User: What surface of this eukaryotic nucleotidyltransferase does the minibinder cover?

Target: MSPIFDNPFKNPSSKYLVPLMRFLNLPTKTTTSSLSSTTGNGKPPTKTNDCIYAKILVKLTQEFGDDLLGLFAYGSRIYGNACPHSDVDVDVFIKSQRKCRRNIFIDGLEVEMFIHPPEHVFHILTYDSSGIILRCYTFGRIIYDPNNIIPQLQKLAKLRWEAGPPALEPKDNWRPRYEIADLLRDLEDSDFVRDEATAHFLLVKLVERLARIQERLCRRWPEKLKRCIEGWESWDSFGGRLAKRALNSNLKWAERLRCARDLAKYVLEPIGGVMPIEWKMDWEEIPPAEESFRKLIIPKIEVFISS

Starting binder: MVDFPILSKLVFMKFAGASKEEIKEFIADYLDEGKKEGLSKEEVFENLKAMLEAYSKFDEGDDELIQIIEEIFEE

The predicted pose of the binder on its target:
Amino acid sequence: MSPIFDNPFKNPSSKYLVPLMRFLNLPTKTTTSSLSSTTGNGKPPTKTNDCIYAKILVKLTQEFGDDLLGLFAYGSRIYGNACPHSDVDVDVFIKSQRKCRRNIFIDGLEVEMFIHPPEHVFHILTYDSSGIILRCYTFGRIIYDPNNIIPQLQKLAKLRWEAGPPALEPKDNWRPRYEIADLLRDLEDSDFVRDEATAHFLLVKLVERLARIQERLCRRWPEKLKRCIEGWESWDSFGGRLAKRALNSNLKWAERLRCARDLAKYVLEPIGGVMPIEWKMDWEEIPPAEESFRKLIIPKIEVFISS
Amino acid sequence: MVDFPILSKLVFMKFAGASKEEIKEFIADYLDEGKKEGLSKEEVFENLKAMLEAYSKFDEGDDELIQIIEEIFEE
């Protein structure tokens, strides 16, 4: 897995007052095109079947009674990019300190439910590194919320969503540069005539990795895989076109390979390009947890050598 | 977004009915962490205020947390 998708909040240092502030001091923009053009798939919400949500609420009220705190709908049926077989996705808020996942059918529709208390929802939203929970709460719809908790979650989600994922720090730029250099070497060493399947697999993997790298470098939350390539052109026309051409089976292999190479050069150029043959990192201090092992080894080595 | 958890916890505390004194105690602990990291009281308050102002721009209109922070700063 690429380290550029790691959540920096998973390394909790309670000592750091890192500048969420600098992020939050950006001026409020009056135009919505720059804020809404790519988030939540960029489509207006489609009409949803409100009857299904009412039925869900009746069932939940019957089961949970006073334990039920809220019902929140999200997913493609709310975002406006539903497929004919798309699930009905809901978060169910309860008082009890327990959680459950359910998959049930109502009126021929598959309903996926996550049932959990508010503090668990606050937790998963707070530490979401993937943008999945942030997308849900940014673009979802409140069905039932008598205690007005869900708007609080939505405001928090929108704040992080509009900021985008954390910027890749320059000290970490070597990771995508190396990863792509390695994939390119494997792809160029592949024998398309002898082993076409391996060559195709490496090409697809390379393009997928470049898509994720470009999303991160452009401060965009990752799109679902099924929409990643199709949507790329809308926010990066040059990269998206190259990606589609690299994946176009109607083009000659040499042209597809050339497009993939050009795509790699294009995506990585802002951070120094594909990693060169010769490279080295600066020295790093050993993490504190490993220091205790060094102290144990060094004294023993000295005693052993002198004896 | 390293301190986003602090904003999220404050929002949850207010919603969950935490008293003004409980919120002040949480903020006092946050100030102590800032001092240990070499930040001034003013720097920490500016950080908290900016986070809450950005949060409030989404039409809640409740400035109670900002008022609590300002009261602590005046002490």

Model: It covers a helical patch where the target's hydrophobic F122, L125, L156 and L159 lie among polar T126, Q152, K155 and E162. The binder meets it with helices 1 and 3. All structures and binding outcomes here are computed predictions, not measurements.

User: What does the first step, M1→I with S56→N, do?

Model: It gives a predicted gain and becomes the running best. The binder's terminal M1 only grazes target R160, while I1 and both residues at 56, in helix 3, lack lasting contact. The binder shifts and its K57 loses a salt bridge to target E162, so the contacts don't explain the gain.

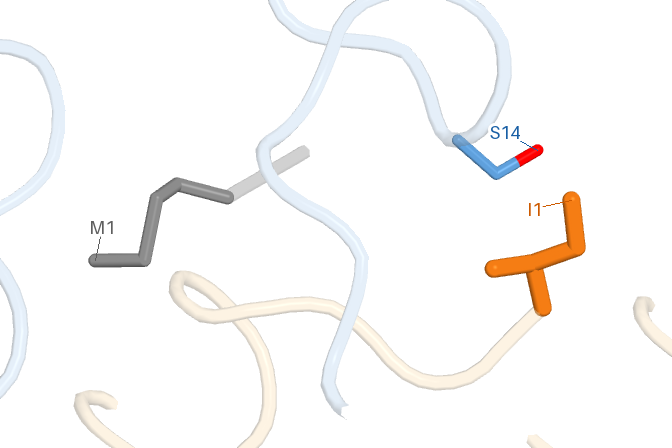
M1→I near target S14, with the binders overlaid, the old side chain gray, the new one orange and target residues blue. The close-ups each come from a single predicted structure, whose polar contacts are dashed; the text counts only contacts that most of the models share.

User: How about V2→D, F58→Q and D59→G?

Model: The design ranks higher, and all three edits carry forward. At the end of helix 3, Q58 keeps phenylalanine's contacts with target K155, K158 and L159 and hydrogen-bonds to E162. Loop residue 59 gives up its salt bridge to target K155, which now bonds to the backbone of binder E60. Position 2 stays unengaged. A less bulky, more flexible segment may suit this charged edge.

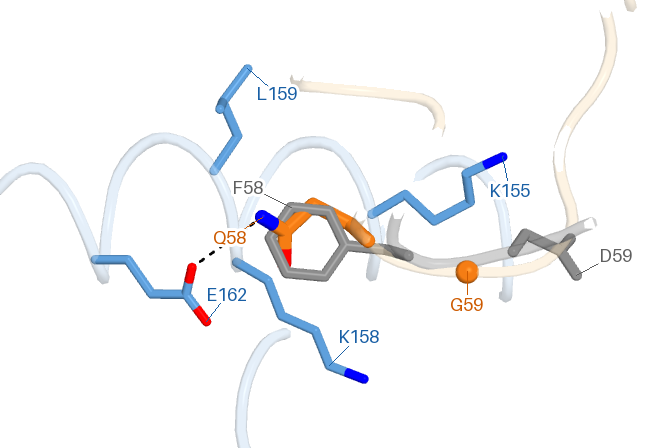
F58→Q and D59→G, overlaid beside target K155, K158, L159 and E162.

User: And V11→R, Q58→M and E60→Y?

Model: The predicted loss is large, and the binder cannot be placed reliably. In the running best, V11 in helix 1 rests against target L156, Q58 bonds to target E162, and E60 to target K155. Burying arginine's charge beside leucine could be costly, though no edit is isolated.

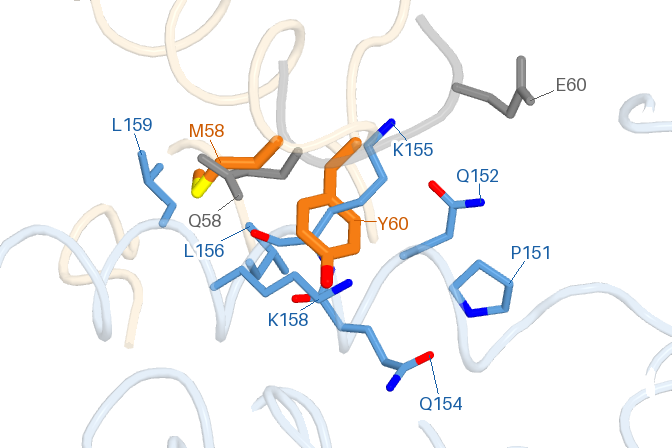
Q58→M and E60→Y, laid onto the earlier pose near target Q152, K155, K158 and L159.

User: What happens with S8→V and F15→V?

Model: This pair in helix 1 ranks far lower. Valine has no hydroxyl to keep S8's hydrogen bond to target T126 and meets target F122 instead. V15 still touches target I149 and adds Q152, but binder P5 leaves target Y127. The missing bond may let the helix slip.

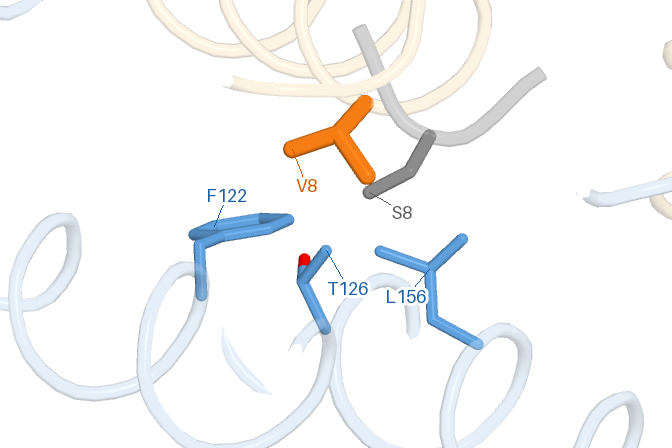
S8→V with target F122, T126 and L156.

User: What about S8→N with G17→W?

Model: The predicted effect is strongly negative, with no dependable binding arrangement. Beforehand, S8 bonds to target T126 and the backbone of loop residue G17 bonds to target R22. Asparagine may be too long to replace serine, or tryptophan may distort the loop.

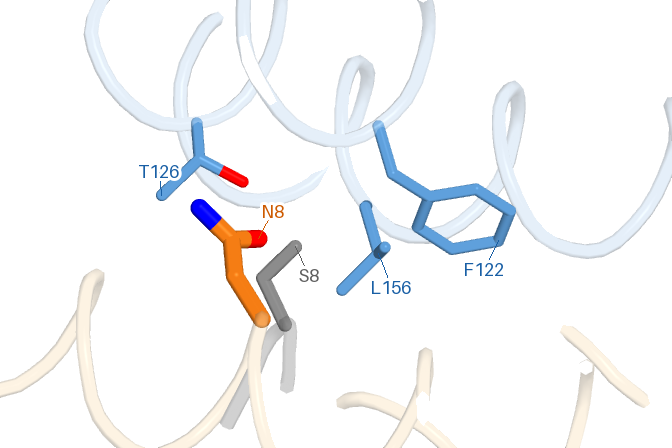
S8→N, laid onto the earlier pose near target F122, T126 and L156.

User: And S8→V with S19→W?

Model: It is inferior by the score. V8 trades the bond to target T126 for contact with F122 and L156, and binder P5 again leaves target Y127. In the loop, S19 brushes target R22, whereas W19 finds no stable partner. Hydrophobic contact at 8 seems a poor substitute for the hydroxyl.

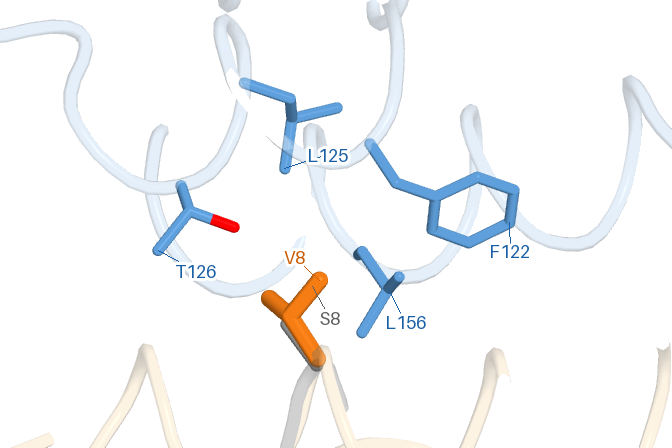
S8→V, overlaid beside target F122, L125, T126 and L156.

User: How do V11→W and F12→Y fare?

Model: They rank far lower, leaving the binder's placement uncertain. The original V11 sits against target L156, and F12 against target F23, E119 and F122. Both edits enlarge side chains on helix 1's contact face, so crowding is plausible.

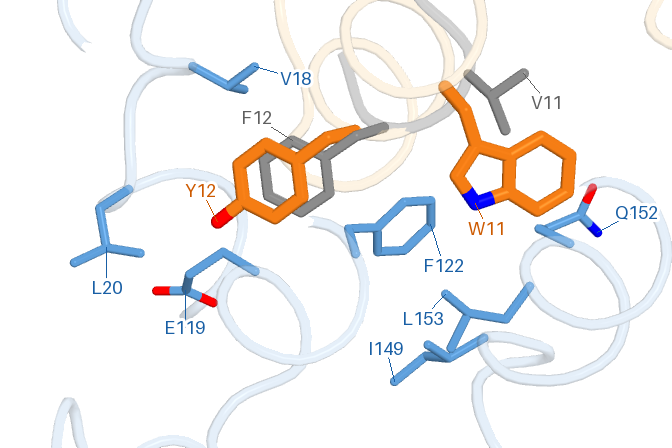
V11→W and F12→Y, laid onto the earlier pose near target E119, F122, I149 and Q152.

User: What do Q58→F and G59→D do?

Model: This reversal brings a predicted loss. Salt bridges return from binder D59 to target K155 and from binder K57 to target E162, but the hydrogen bonds made by binder Q58 and E60 disappear. Because binder D2 stays, this step shows that Q58 and G59 help as a pair. Adding salt bridges need not improve a design.

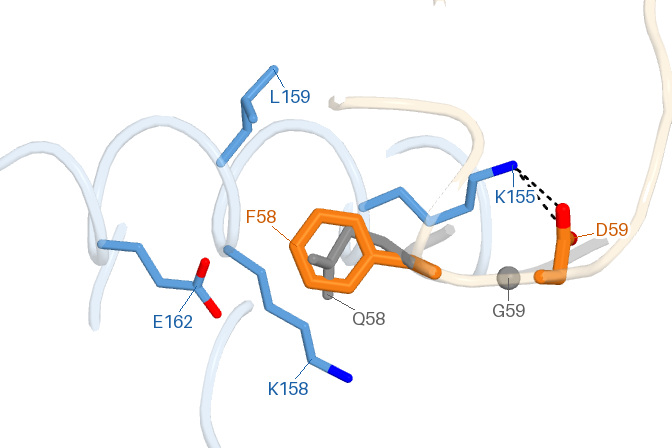
Q58→F and G59→D with target K155, K158, L159 and E162.

User: What about I6→M and G61→P?

Model: The result is superior by the score and becomes the running best. Position 6, in helix 1, has no persistent contact either way, and P61 just grazes target K155, where glycine has no partner. Proline might stiffen the loop, but the contacts offer little explanation.

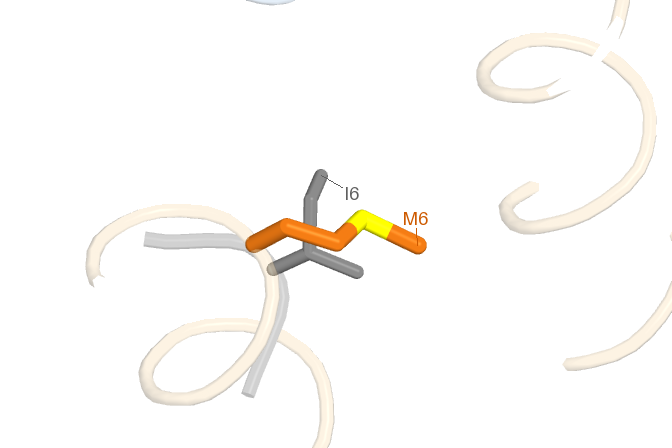
I6→M, with no target residue close enough to draw.

User: And S8→V, F12→W and M51→A?

Model: The predicted effect is negative. W12 keeps target E119 and F122 and adds P118 and I149, while position 51 in helix 3 still only skims target L159. V8 loses the bond to target T126, and binder P5 loses target Y127, which may outweigh the larger ring's reach.

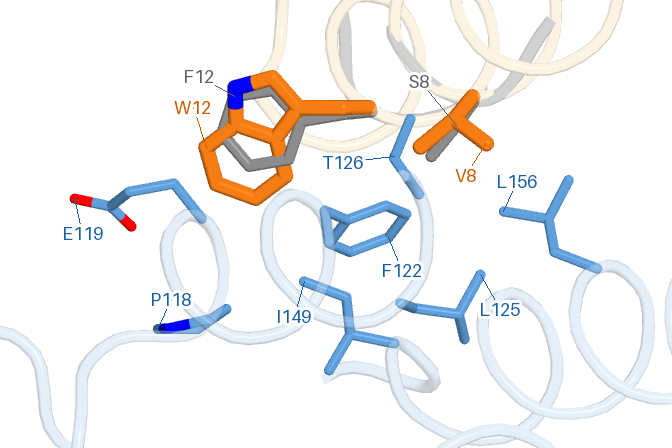
F12→W and S8→V, overlaid beside target P118, E119, F122, T126 and I149.

User: What if S8→V and F12→W come with K57→A?

Model: That also ranks lower. W12 now extends to target P8, F9 and P118, and position 57 in helix 3 is unengaged before and after. The bond to target T126 goes, as do contacts with target Y127, R22 and Y16. Every design carrying S8→V falls behind, which implicates that edit, although it never appears alone.

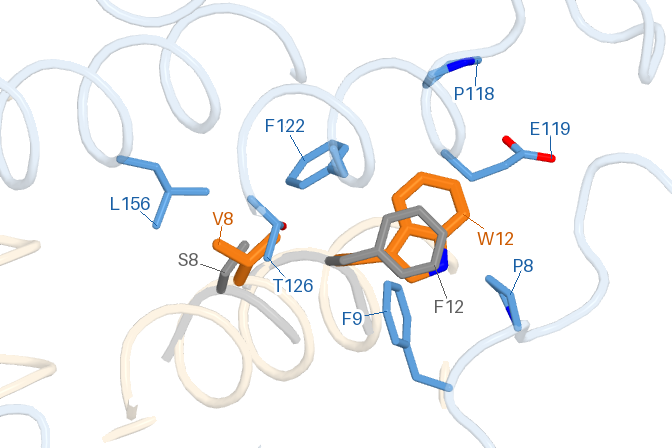
F12→W and S8→V, overlaid beside target P8, F9, F122 and T126.

User: How about I1→M and P5→A?

Model: The predicted effect is positive, and both edits carry forward. Position 1 stays free, and A5 keeps target Y127 while releasing T126. As the binder shifts, its F4 and M51 gain target F9 and its V11 gains target F122, at the expense of target Y16 and salt bridges to R22 and K15. Replacing proline may let helix 1 settle differently, though neither edit is isolated.

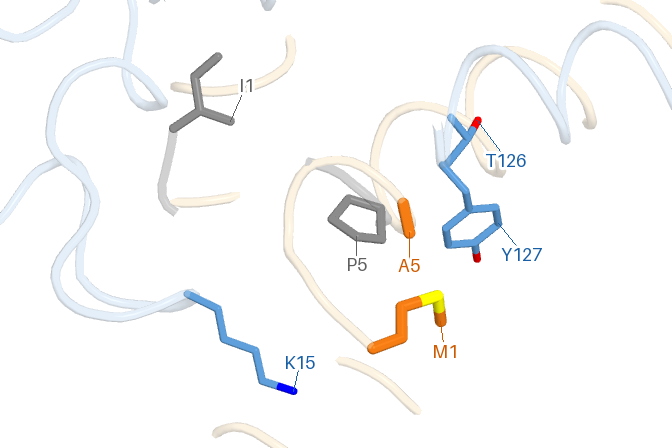
P5→A and I1→M, overlaid beside target K15, T126 and Y127.

User: What comes of D3→L, F15→V and E74→N?

Model: The ranking is about level, so the running best stays. In helix 1, L3 loses aspartate's contact with target F9, while V15 touches target I149 and Q152 as phenylalanine does. Position 74 in helix 4 remains unengaged. The ring at 15 appears dispensable.

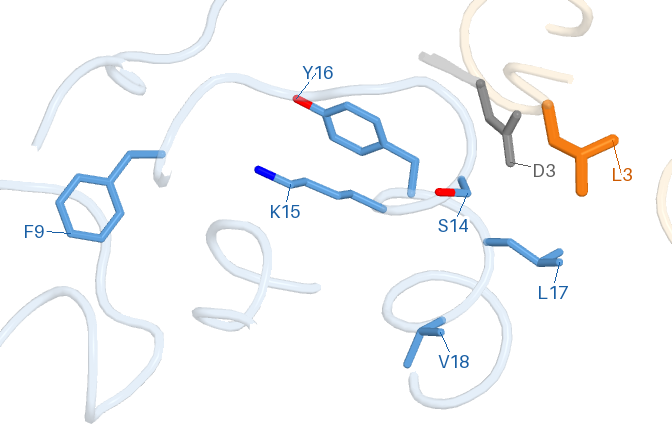
D3→L near target F9, K15, Y16 and L17.

User: And G34→K with Q58→A?

Model: The prediction is essentially unchanged, and neither edit is kept. Position 34 in helix 2 has no regular partner. A58 retains target K155 but loses K158, L159 and the bond to E162. That bond therefore seems optional, and the earlier gain may owe more to removing phenylalanine or introducing G59.

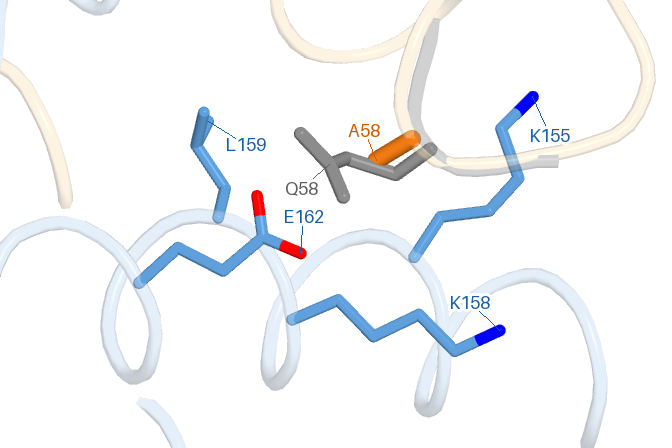
Q58→A with target K155, K158, L159 and E162.

User: What do E37→R and Y55→I do?

Model: They produce a predicted loss. In helix 2, R37 lies against target L17, whereas E37 only brushes target K15. In helix 3, I55 keeps target K155 and L156 but cannot make tyrosine's hydrogen bond to Q152, and binder V11 leaves target F122. Tyrosine's reach and hydroxyl may both matter.

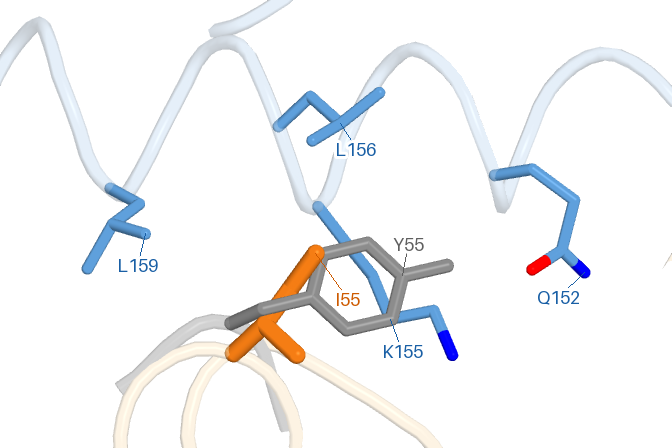
Y55→I with target Q152, K155, L156 and L159.

User: How about F15→L, E43→D and Y55→N?

Model: The design is far inferior by the score, with no trustworthy placement. Beforehand, F15 touches target I149 and Q152, E43 in helix 3 is unengaged, and Y55 meets target Q152, K155 and L156. Since position 15 can tolerate valine, losing tyrosine is the likelier cause.

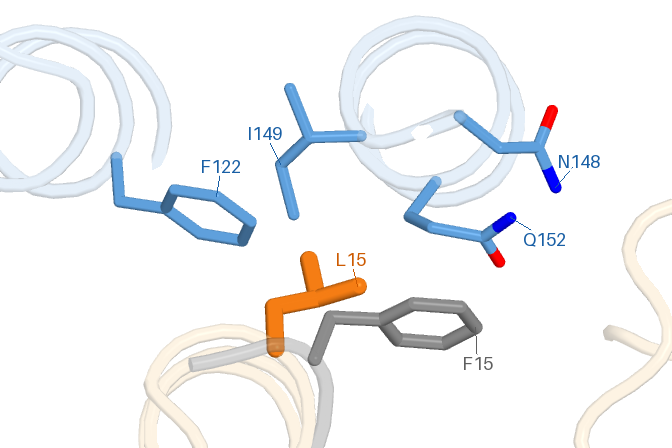
F15→L, laid onto the earlier pose near target F122, N148, I149 and Q152.

User: Which design is best overall?

Model: The one from the I1→M and P5→A step, which ranks far higher than the start and has a confidently predicted interface. It carries V2→D, P5→A, I6→M, S56→N, F58→Q, D59→G and G61→P.

Final binder: MDDFAMLSKLVFMKFAGASKEEIKEFIADYLDEGKKEGLSKEEVFENLKAMLEAYNKQGEPDDELIQIIEEIFEE

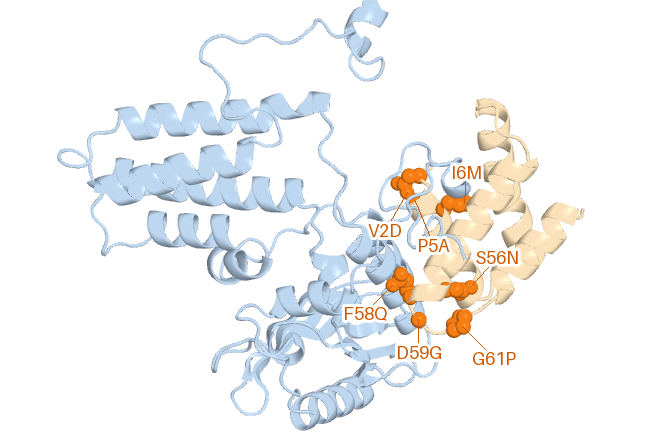
The final complex, with the target pale blue, the binder pale orange and side chains that differ from the start as orange spheres.

User: What does this target want from a binder?

Model: The predictions favor a hydrophobic face on helix 1, with binder F4, L7, V11 and F12 covering the patch around target F9, F122, L125 and L156. They also favor hydroxyls beside it: a small serine at 8 for target T126 and a tyrosine at 55 for target Q152. Near the target's charged K155 and E162, they favor glutamine or alanine at 58 followed by glycine. Binder position 15 accepts phenylalanine or valine.

Although the evidence comes from combined edits, the predictions argue against replacing binder S8 or Y55, putting bulk or charge at 11, or restoring F58 with D59. Larger rings at 12 show no predicted benefit in the combinations tried.